Interviewer: The target is a leucine-rich repeat domain-containing protein from Bacteroides salyersiae, possibly just one domain of it: MSGYGPFEGCNNLKKVVIGNGLTDLTGSIFQGKTNLTEVILGENITTIGSSCFMGCTGLEKITLPKKLRNINGAAFLGCSNLRTIEMPDSLRTLKDQVFEGCGNLQSIILADSLTGEIGNRAFYNCKSLTTITIPDKAESIGQYVFSGCSALEEIIIGNGVKSISGYGPFEGCNNLKKVVIGNGLTDLTGSIFQGKTNL

The starting binder is this nanobody, numbered sequentially: EVQLVESGGGLVQAGGSLRLSCAASGFTLSEVQTYWYRQAPGKEREWVAAISPQRQANYADSVKGRFTISRDNSKNTVYLQMNSLKPEDTAVYYCNVYVDLPDGDEEKYWGQGTQVTVSS

The two are predicted to dock like this:
């Protein structure tokens, strides 16, 4: 199917209920549905595809399925009213730009099972986020991950993190007061905390 | 089979412009998030810009206001218009996509890169 998926033109879509038959939520399927406020996802979904809820500015909360392992690139980019997201314990990946522009997201608890790189710009401009813990199995922090997180006061970096990108992961985190760095990091690049006067 | 081919690089004086192209085969760029990255010698690969299926564009702060990403669906091609180029823009430029695979896997596809050199 061409275009932006099966709901192209459904601009007044307010509620979606997805049954238990799906394992993958197709990329871009709800992109730009600004009136979408209620999403009930089937219990067998393991992947939220790329850009799936991109630009869903009416979405204030979402409960992710218990079996979810992957949230692909930009899945919630621009969900500017998202305040609450219930993260499953099964989450394995967090890709680029997943929560970019989620300016009302106040807190998030990342699953201990999360591995690999925290994707580039994953929390870019999450202006209301105050604290975050990077779980021990995550291996690296990508570029600009917390750039623009102007309310961020505390970050705890888990023991599995071996590298943090030199490209602005904390740019604009001007309220950052406490950083706990776990045992895995062996090289702290000199510019990542540049200008952080409240540390 | 998925392929991305970049073109349009070259040598340009500071203040000049170039337009890069990323042509895709084996998938449809209008259905995925497409990225431009660059890598200068001795540095890690740096994110530059992204364009969504609905043409929403995002830029790294270092290029914002100077670079414009766009897509031509009829040619299955993404472009990077680079204006007001500076010597620090000198790098190999890569396009990249993430393609969703069954069972929640994701595959990254990279082009071979195109060299941009900005002389003072």
């Amino acid at each position: 199917m061409s275009g932006y998926g099966p709901f192209e033109g459904c601009n007044n879509l307010k509620k979606v209920v997805i049954g238990n038959g799906l394992t993958d939520l197709t990329g871009s399927i709800f992109q730009g549905k600004t009136n979408l406020t209620e999403v009930i996802l089937g219990e067998n979904i393991t992947t939220i595809g790329s850009s799936c809820f991109m630009g869903c500015t009416g979405l204030e909360k979402i409960t992710l399925p218990k079996k979810l392992r992957n949230i692909n690139g930009a899945a919630f980019l621009g969900c500017s009213n998202l305040r609450t997201i219930e993260m499953p314990d099964s989450l394995r990946t967090l890709k680029d730009q997943v929560f970019e522009g989620c300016g009302n997201l106040q807190s998030i608890i990342l699953a201990d099972s999360l591995t690999g790189e925290i994707g580039n710009r994953a929390f870019y401009n999450c202006k209301s986020l105050t604290t975050i813990t990077i779980p021990d199995k995550a291996e690296s922090i990508g570029q600009y991950v917390f750039s623009g997180c102007s309310a961020l006061e505390e970050i705890i970096i888990g023991n599995g993190v071996k590298s943090i990108s030199g490209y602005g992961p904390f740019e604009g985190c001007n309220n950052l007061k406490k950083v706990v760095i776990g045992n895995g990091l062996t090289d702290l690049t000199g510019s990542i905390f540049q200008g952080k006067t409240n540390l | 089979e998925v392929q991305l081919v970049e073109s349009g690089g070259g040598l340009v004086q500071a203040g000049g412009s170039l337009r890069l192209s990323c042509a895709a085969s084996g998938f449809t760029l209008s259905e995925v998030q497409t990225y431009w990255y660059r890598q200068a010698p001795g540095k890690e690969r740096e994110w530059v810009a992204a364009i969504s299926p609905q043409r929403q564009a995002n830029y790294a702060d270092s290029v914002k206001g100077r670079f414009t990403i766009s897509r031509d669906n009829s040619k299955n091609t993404v472009y990077l218009q680079m204006n007001s180029l500076k010597p620090e823009d000198t790098a190999v430029y890569y396009c990249n996509v993430y393609v969703d695979l069954p069972d929640g896997d994701e595959e990254k596809y990279w082009g071979q890169g195109t060299q941009v050199t900005v002389s003072s």

Designer: Every structure and binding effect discussed here is predicted, and none is measured.

Interviewer: The first trial mutates the binder's glutamine 33 to arginine, in CDR1. What happens?

Designer: Computed binding goes up. Arginine keeps the hydrogen bond to the target's Gln97 and also rests against its Ala74, so the extra reach may help. Nearby contacts rearrange, and binder Asp105 gains a salt bridge with target Lys95. This design becomes the reference, the one we mutate and compare against.

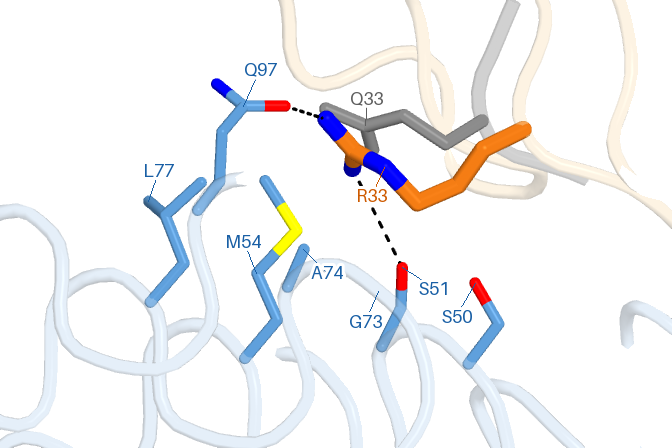
Glutamine 33 to arginine near target Ala74 and Gln97, with the old side chain gray, the new one orange and target residues blue. The close-ups each come from a single predicted structure, whose polar contacts are dashed; the description keeps to bonds found in a majority of the models.

Interviewer: What about tyrosine 59 to aspartate in CDR2, with glycine 104 to tyrosine and aspartate 105 to glutamate in CDR3?

Designer: That is expected to reduce affinity. Position 59 only grazes the target either way, and Glu105 keeps the salt bridge. Tyr104 loses glycine's backbone hydrogen bond to target Asn72, which makes it a suspect, though the mutations aren't separated.

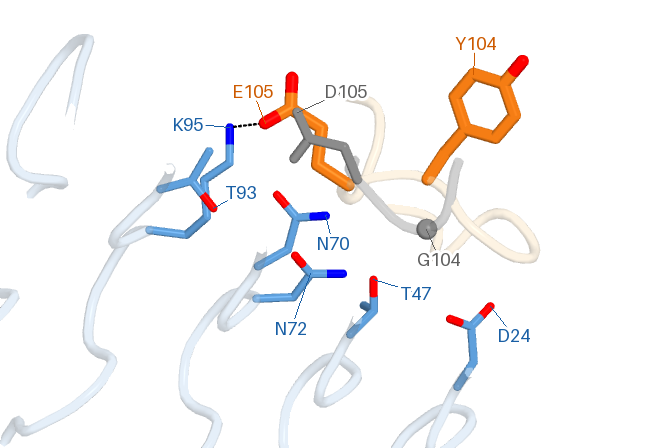
Glycine 104 to tyrosine and aspartate 105 to glutamate, near target Asn70, Asn72 and Lys95.

Interviewer: And arginine 33 to lysine, tyrosine 59 to phenylalanine and glycine 104 to alanine?

Designer: Computed binding goes down sharply. Each mutation looks conservative, yet together they leave the binder without a reliable predicted position on the target, so there are no new contacts to explain the drop.

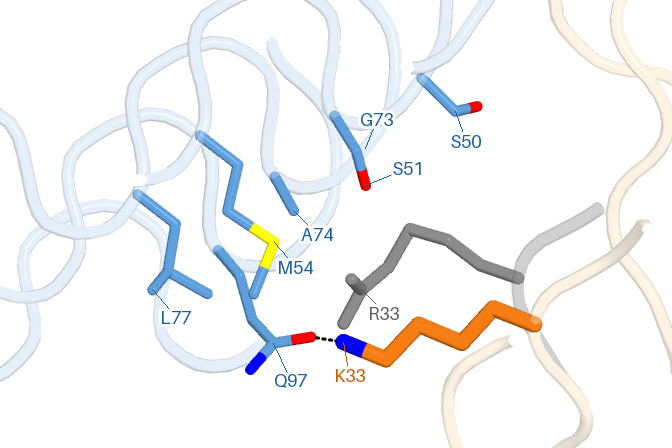
Arginine 33 to lysine, with target Gly73, Ala74 and Gln97.

Interviewer: Next, in CDR2, glutamine 54 to lysine, glutamine 56 to phenylalanine and asparagine 58 to threonine?

Designer: These are expected to enhance affinity. Lys54 adds packing against the target's Tyr4 and a salt bridge with its Glu8, despite the like charge of target Lys33 nearby. Phe56 extends its contact from target Met54 to Leu77, a hydrophobic pair suited to an aromatic ring. Thr58 hydrogen-bonds to target Gln97, which asparagine only brushed. Any of them could contribute, and all three enter the reference.

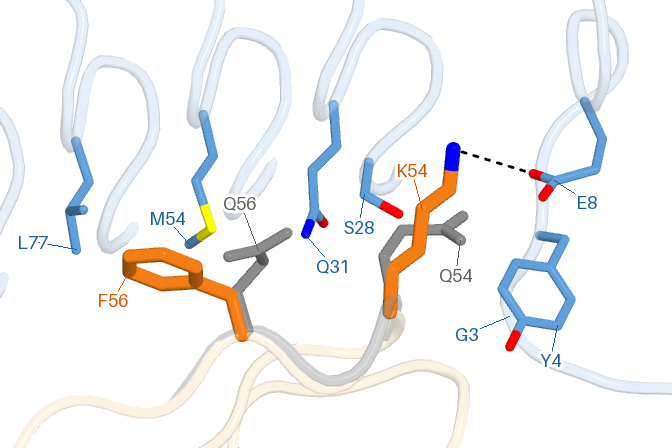
Glutamine 54 to lysine and glutamine 56 to phenylalanine, with target Tyr4, Glu8, Met54 and Leu77.

Interviewer: How does the trial of arginine 33 to serine, lysine 54 to glutamine and phenylalanine 56 to glutamate fare?

Designer: Computed binding goes down a long way, and the binder shifts. The salt bridge to target Glu8 disappears, as does position 56's packing on target Met54 and Leu77. Ser33 finds hydrogen bonds to target Ser28 and Gln31, and Glu56 pairs with target Lys33, but these apparently don't compensate.

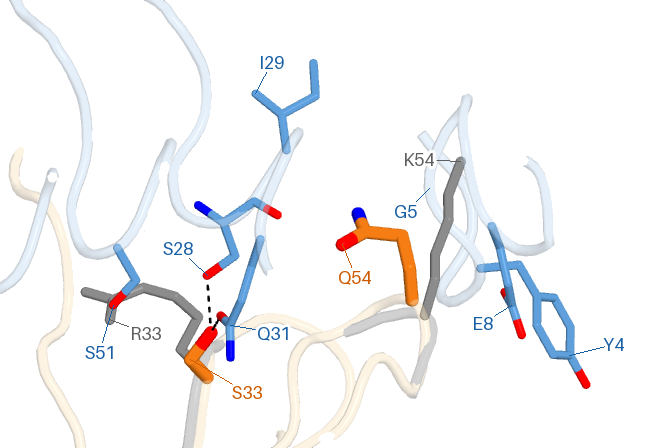
Lysine 54 to glutamine and arginine 33 to serine near target Glu8, Ser28 and Gln31, with the old binder overlaid on the new pose.

Interviewer: Suppose we mutate arginine 33 to phenylalanine and phenylalanine 56 to isoleucine?

Designer: The pair is expected to reduce affinity. Phe33 keeps the contact with target Ala74 and adds Met54, but Ile56 no longer reaches target Leu77, and binder Ser52 loses its hydrogen bond to target Gln31. Hydrophobic character alone may not be enough without the shape to match.

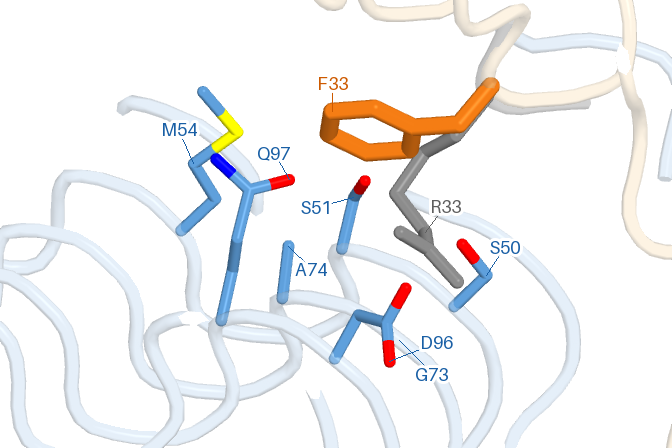
Arginine 33 to phenylalanine, near target Met54 and Ala74.

Interviewer: What does arginine 33 to glycine do by itself?

Designer: Computed binding goes down. The packing on target Ala74 vanishes and nothing lasting replaces it, which suggests this position benefits from a side chain that reaches the target.

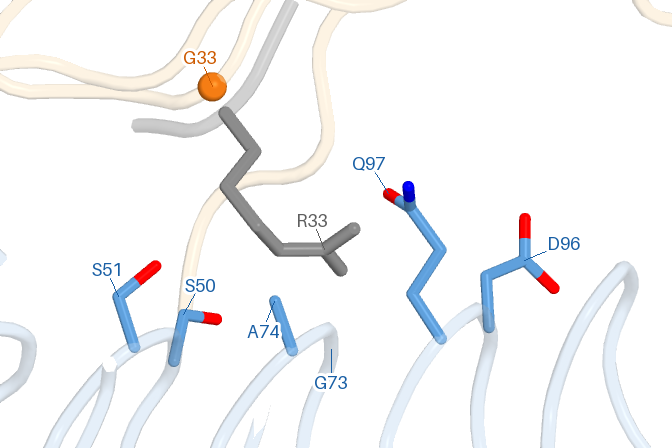
Arginine 33 to glycine, with target Gly73, Ala74 and Gln97.

Interviewer: And glutamate 106 to serine, in CDR3?

Designer: A large reduction in affinity is expected. Glutamate lies against target Asn72 and hydrogen-bonds to the backbone of target Gly73. Serine, probably too short for that, bonds to target Lys95 instead. The losses also spread, including the hydrogen bond from binder Tyr98 to target Asp96.

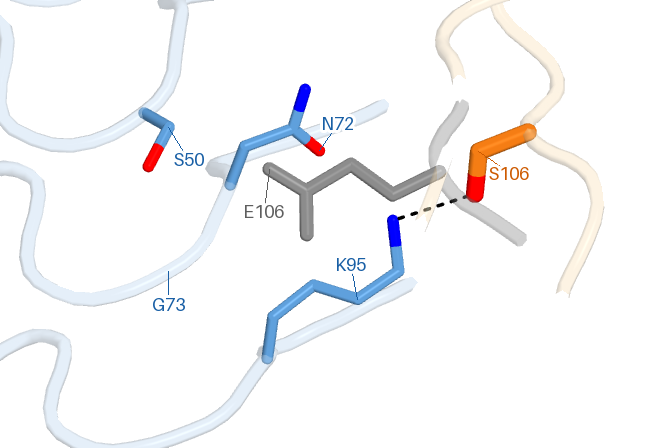
Glutamate 106 to serine, near target Asn72, Gly73 and Lys95.

Interviewer: In the same loop, aspartate 100 to phenylalanine?

Designer: Computed binding goes down steeply. Aspartate hardly meets target Asn72, whereas the ring presses on both it and target Ser50. However, the binder moves, and its Gly104 loses the backbone bond to Asn72. The added bulk seems to disturb more than it contributes.

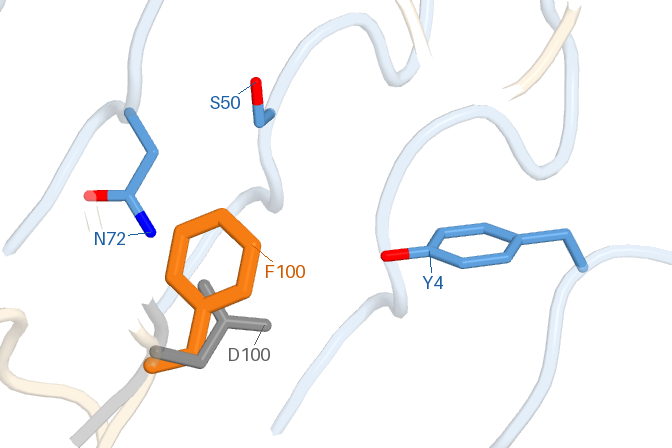
Aspartate 100 to phenylalanine, near target Ser50 and Asn72.

Interviewer: What comes of tyrosine 35 to lysine in CDR1, with tyrosine 59 to phenylalanine?

Designer: Affinity is expected to be reduced. Both tyrosines had only faint contact. Now Lys35 forms a salt bridge with target Asp96, as does binder Arg33, and Phe59's backbone bonds to target Arg121. But binder Tyr98 loses its hydrogen bond to Asp96, so the new charge pairs may be displacing a useful partner.

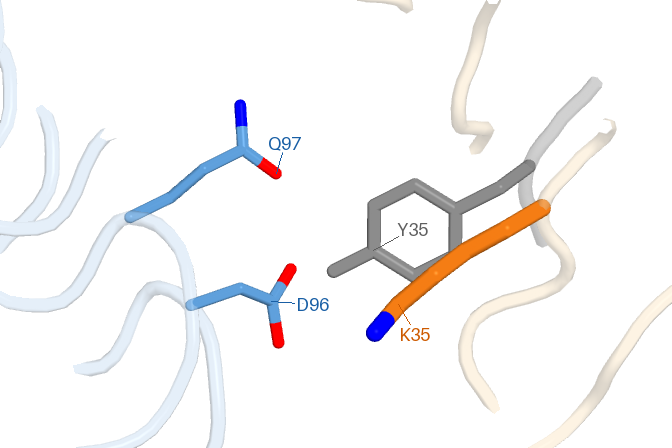
Tyrosine 35 to lysine, with target Asp96 and Gln97.

Interviewer: How about arginine 33 to alanine, lysine 54 to glutamine and tyrosine 98 to arginine?

Designer: Computed binding goes down greatly, with a shift in the binder's placement. Ala33 loses target Ala74, Gln54 gives up the salt bridge to target Glu8, and Arg98 scarcely reaches target Asp96 despite their opposite charges. With all three sites weakened, I can't single one out.

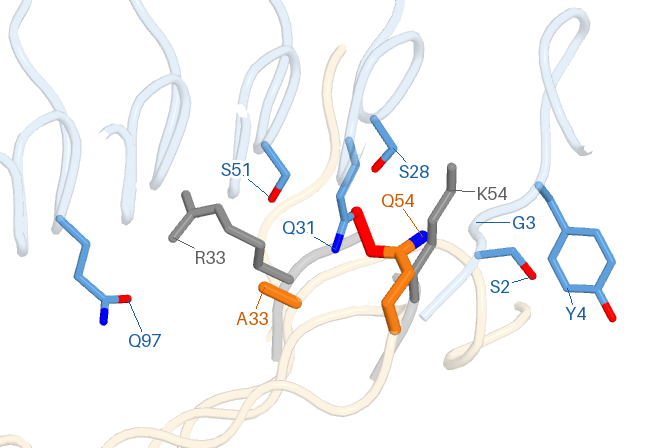
Lysine 54 to glutamine and arginine 33 to alanine, with target Tyr4, Ser28, Gln31 and Gln97.

Interviewer: Then serine 52 to alanine, aspartate 100 to isoleucine and aspartate 105 to glycine?

Designer: Computed binding is essentially unchanged, so the reference stays. Ala52 still touches target Met54 but cannot hydrogen-bond to target Gln31, Ile100 makes no lasting contact, and Gly105 drops the salt bridge to target Lys95. Those bonds may be dispensable, or the mutations may offset one another.

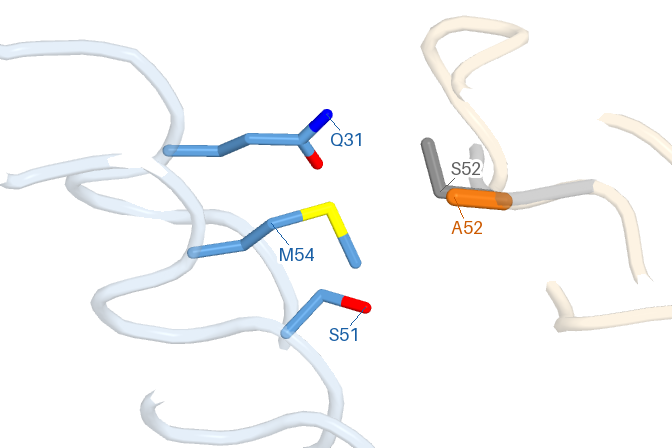
Serine 52 to alanine, near target Gln31 and Met54.

Interviewer: In CDR1, what about serine 30 to threonine with arginine 33 to isoleucine?

Designer: This is expected to enhance affinity. Thr30 gives up serine's contacts with target Ser2 and Gly3, while Ile33 sits against target Gly73 rather than Ala74. Around target Asp96, binder Tyr35 and Tyr98 gain packing and Tyr37 gains a hydrogen bond. A compact, branched side chain at 33 might let those tyrosines settle, though Thr30 could matter too. Both mutations join the reference.

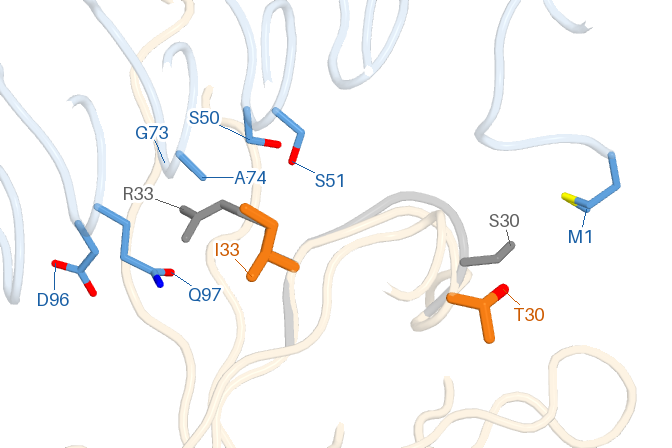
Arginine 33 to isoleucine and serine 30 to threonine, with target Met1, Gly73, Ala74 and Asp96.

Interviewer: What does a trial of glycine 104 to valine show?

Designer: Computed binding goes down. Glycine's backbone bonds to target Thr47 and Asn72 are lost, and binder Asp105 and Glu106 each lose a bond to target Lys95. Glycine permits backbone shapes that other residues resist, and this loop may depend on one.

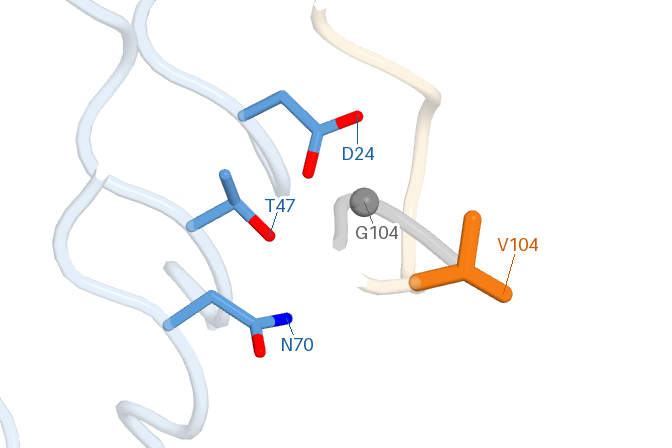
Glycine 104 to valine, near target Thr47 and Asn70.

Interviewer: And lysine 54 to glutamine, phenylalanine 56 to glutamine and threonine 58 to leucine?

Designer: They are expected to reduce affinity substantially. On the target, Gln54 keeps Gln31 but loses Tyr4 and Glu8, Gln56 keeps Met54 but loses Leu77, and Leu58 has no hydroxyl for Gln97. This largely undoes the earlier CDR2 contacts, supporting their value as a group.

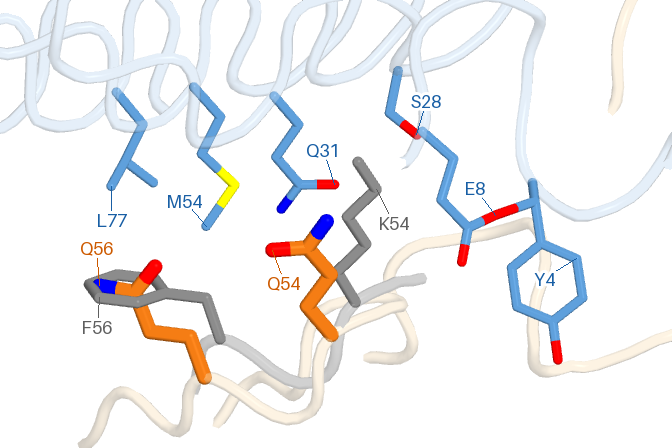
Lysine 54 to glutamine and phenylalanine 56 to glutamine, with target Tyr4, Glu8, Met54 and Leu77.

Interviewer: What happens with tyrosine 35 to phenylalanine, alanine 50 to threonine and glycine 104 to glutamine?

Designer: Computed binding goes down heavily. Phe35 still leans on target Asp96, and Thr50, in CDR2, adds a hydrogen bond to target Gln97. Gln104, though, loses the backbone bonds to target Thr47 and Asn72. That echoes the valine result, although the other mutations may share the cost.

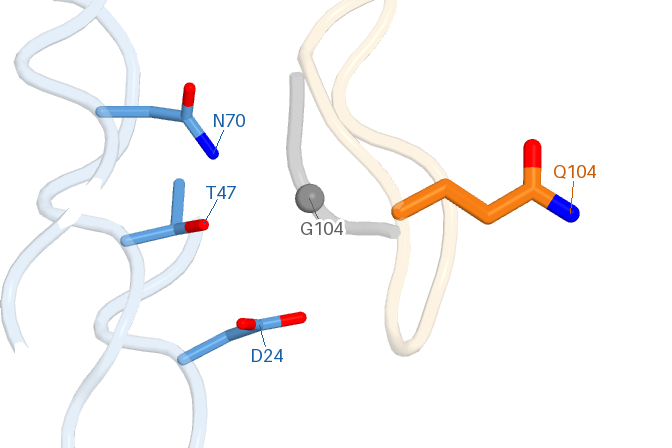
Glycine 104 to glutamine, with target Asp24, Thr47 and Asn70.

Interviewer: And tyrosine 35 to serine, glycine 104 to alanine and glutamate 106 to glycine?

Designer: The combination is expected to reduce affinity severely. Ser35 no longer reaches target Asp96, Ala104 loses the same backbone bonds, and Gly106 retains only a glancing contact with target Lys95. Binder Tyr98 and Asp105 lose their bonds too, so much of CDR3's hold appears to go.

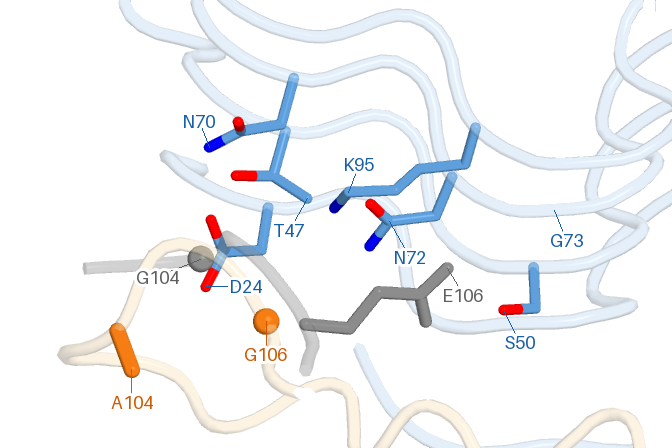
Glutamate 106 to glycine and glycine 104 to alanine, with target Thr47, Asn72, Gly73 and Lys95.

Interviewer: Which design is best overall?

Designer: The reference carrying Thr30, Ile33, Lys54, Phe56 and Thr58. Its computed binding is far above the start's, and its interface is confidently predicted. Its sequence is: EVQLVESGGGLVQAGGSLRLSCAASGFTLTEVITYWYRQAPGKEREWVAAISPKRFATYADSVKGRFTISRDNSKNTVYLQMNSLKPEDTAVYYCNVYVDLPDGDEEKYWGQGTQVTVSS

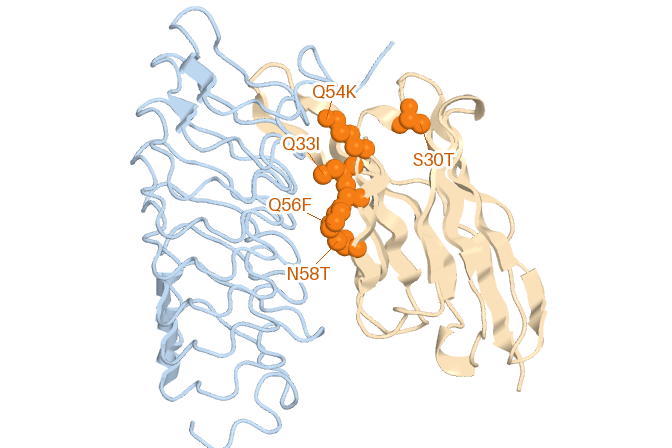
The final complex, with the target pale blue, the binder pale orange and the side chains that differ from the start as orange spheres.

Interviewer: So what does this target want from a binder?

Designer: In CDR2, the predictions favor a group of three: a long positive side chain at 54 for target Glu8 and Tyr4, an aromatic ring at 56 across target Met54 and Leu77, and a small hydrogen-bonding residue at 58 for target Gln97. Position 33 should reach target Gly73 or Ala74, and does best as isoleucine, paired with Thr30.

They favor keeping binder Tyr35, Tyr37 and Tyr98 around target Asp96, glycine at 104, and glutamate at 106 against target Asn72, Gly73 and Lys95. Binder framework residues 44 to 47 also contact target Arg121, Gln143 and Ser165 to Tyr167, though no trial mutates them.

They argue against tiny side chains at 33 or 106, a bulky ring at 100 and replacing Gly104. Nor do they reward a new salt bridge that comes at the expense of the contacts around it.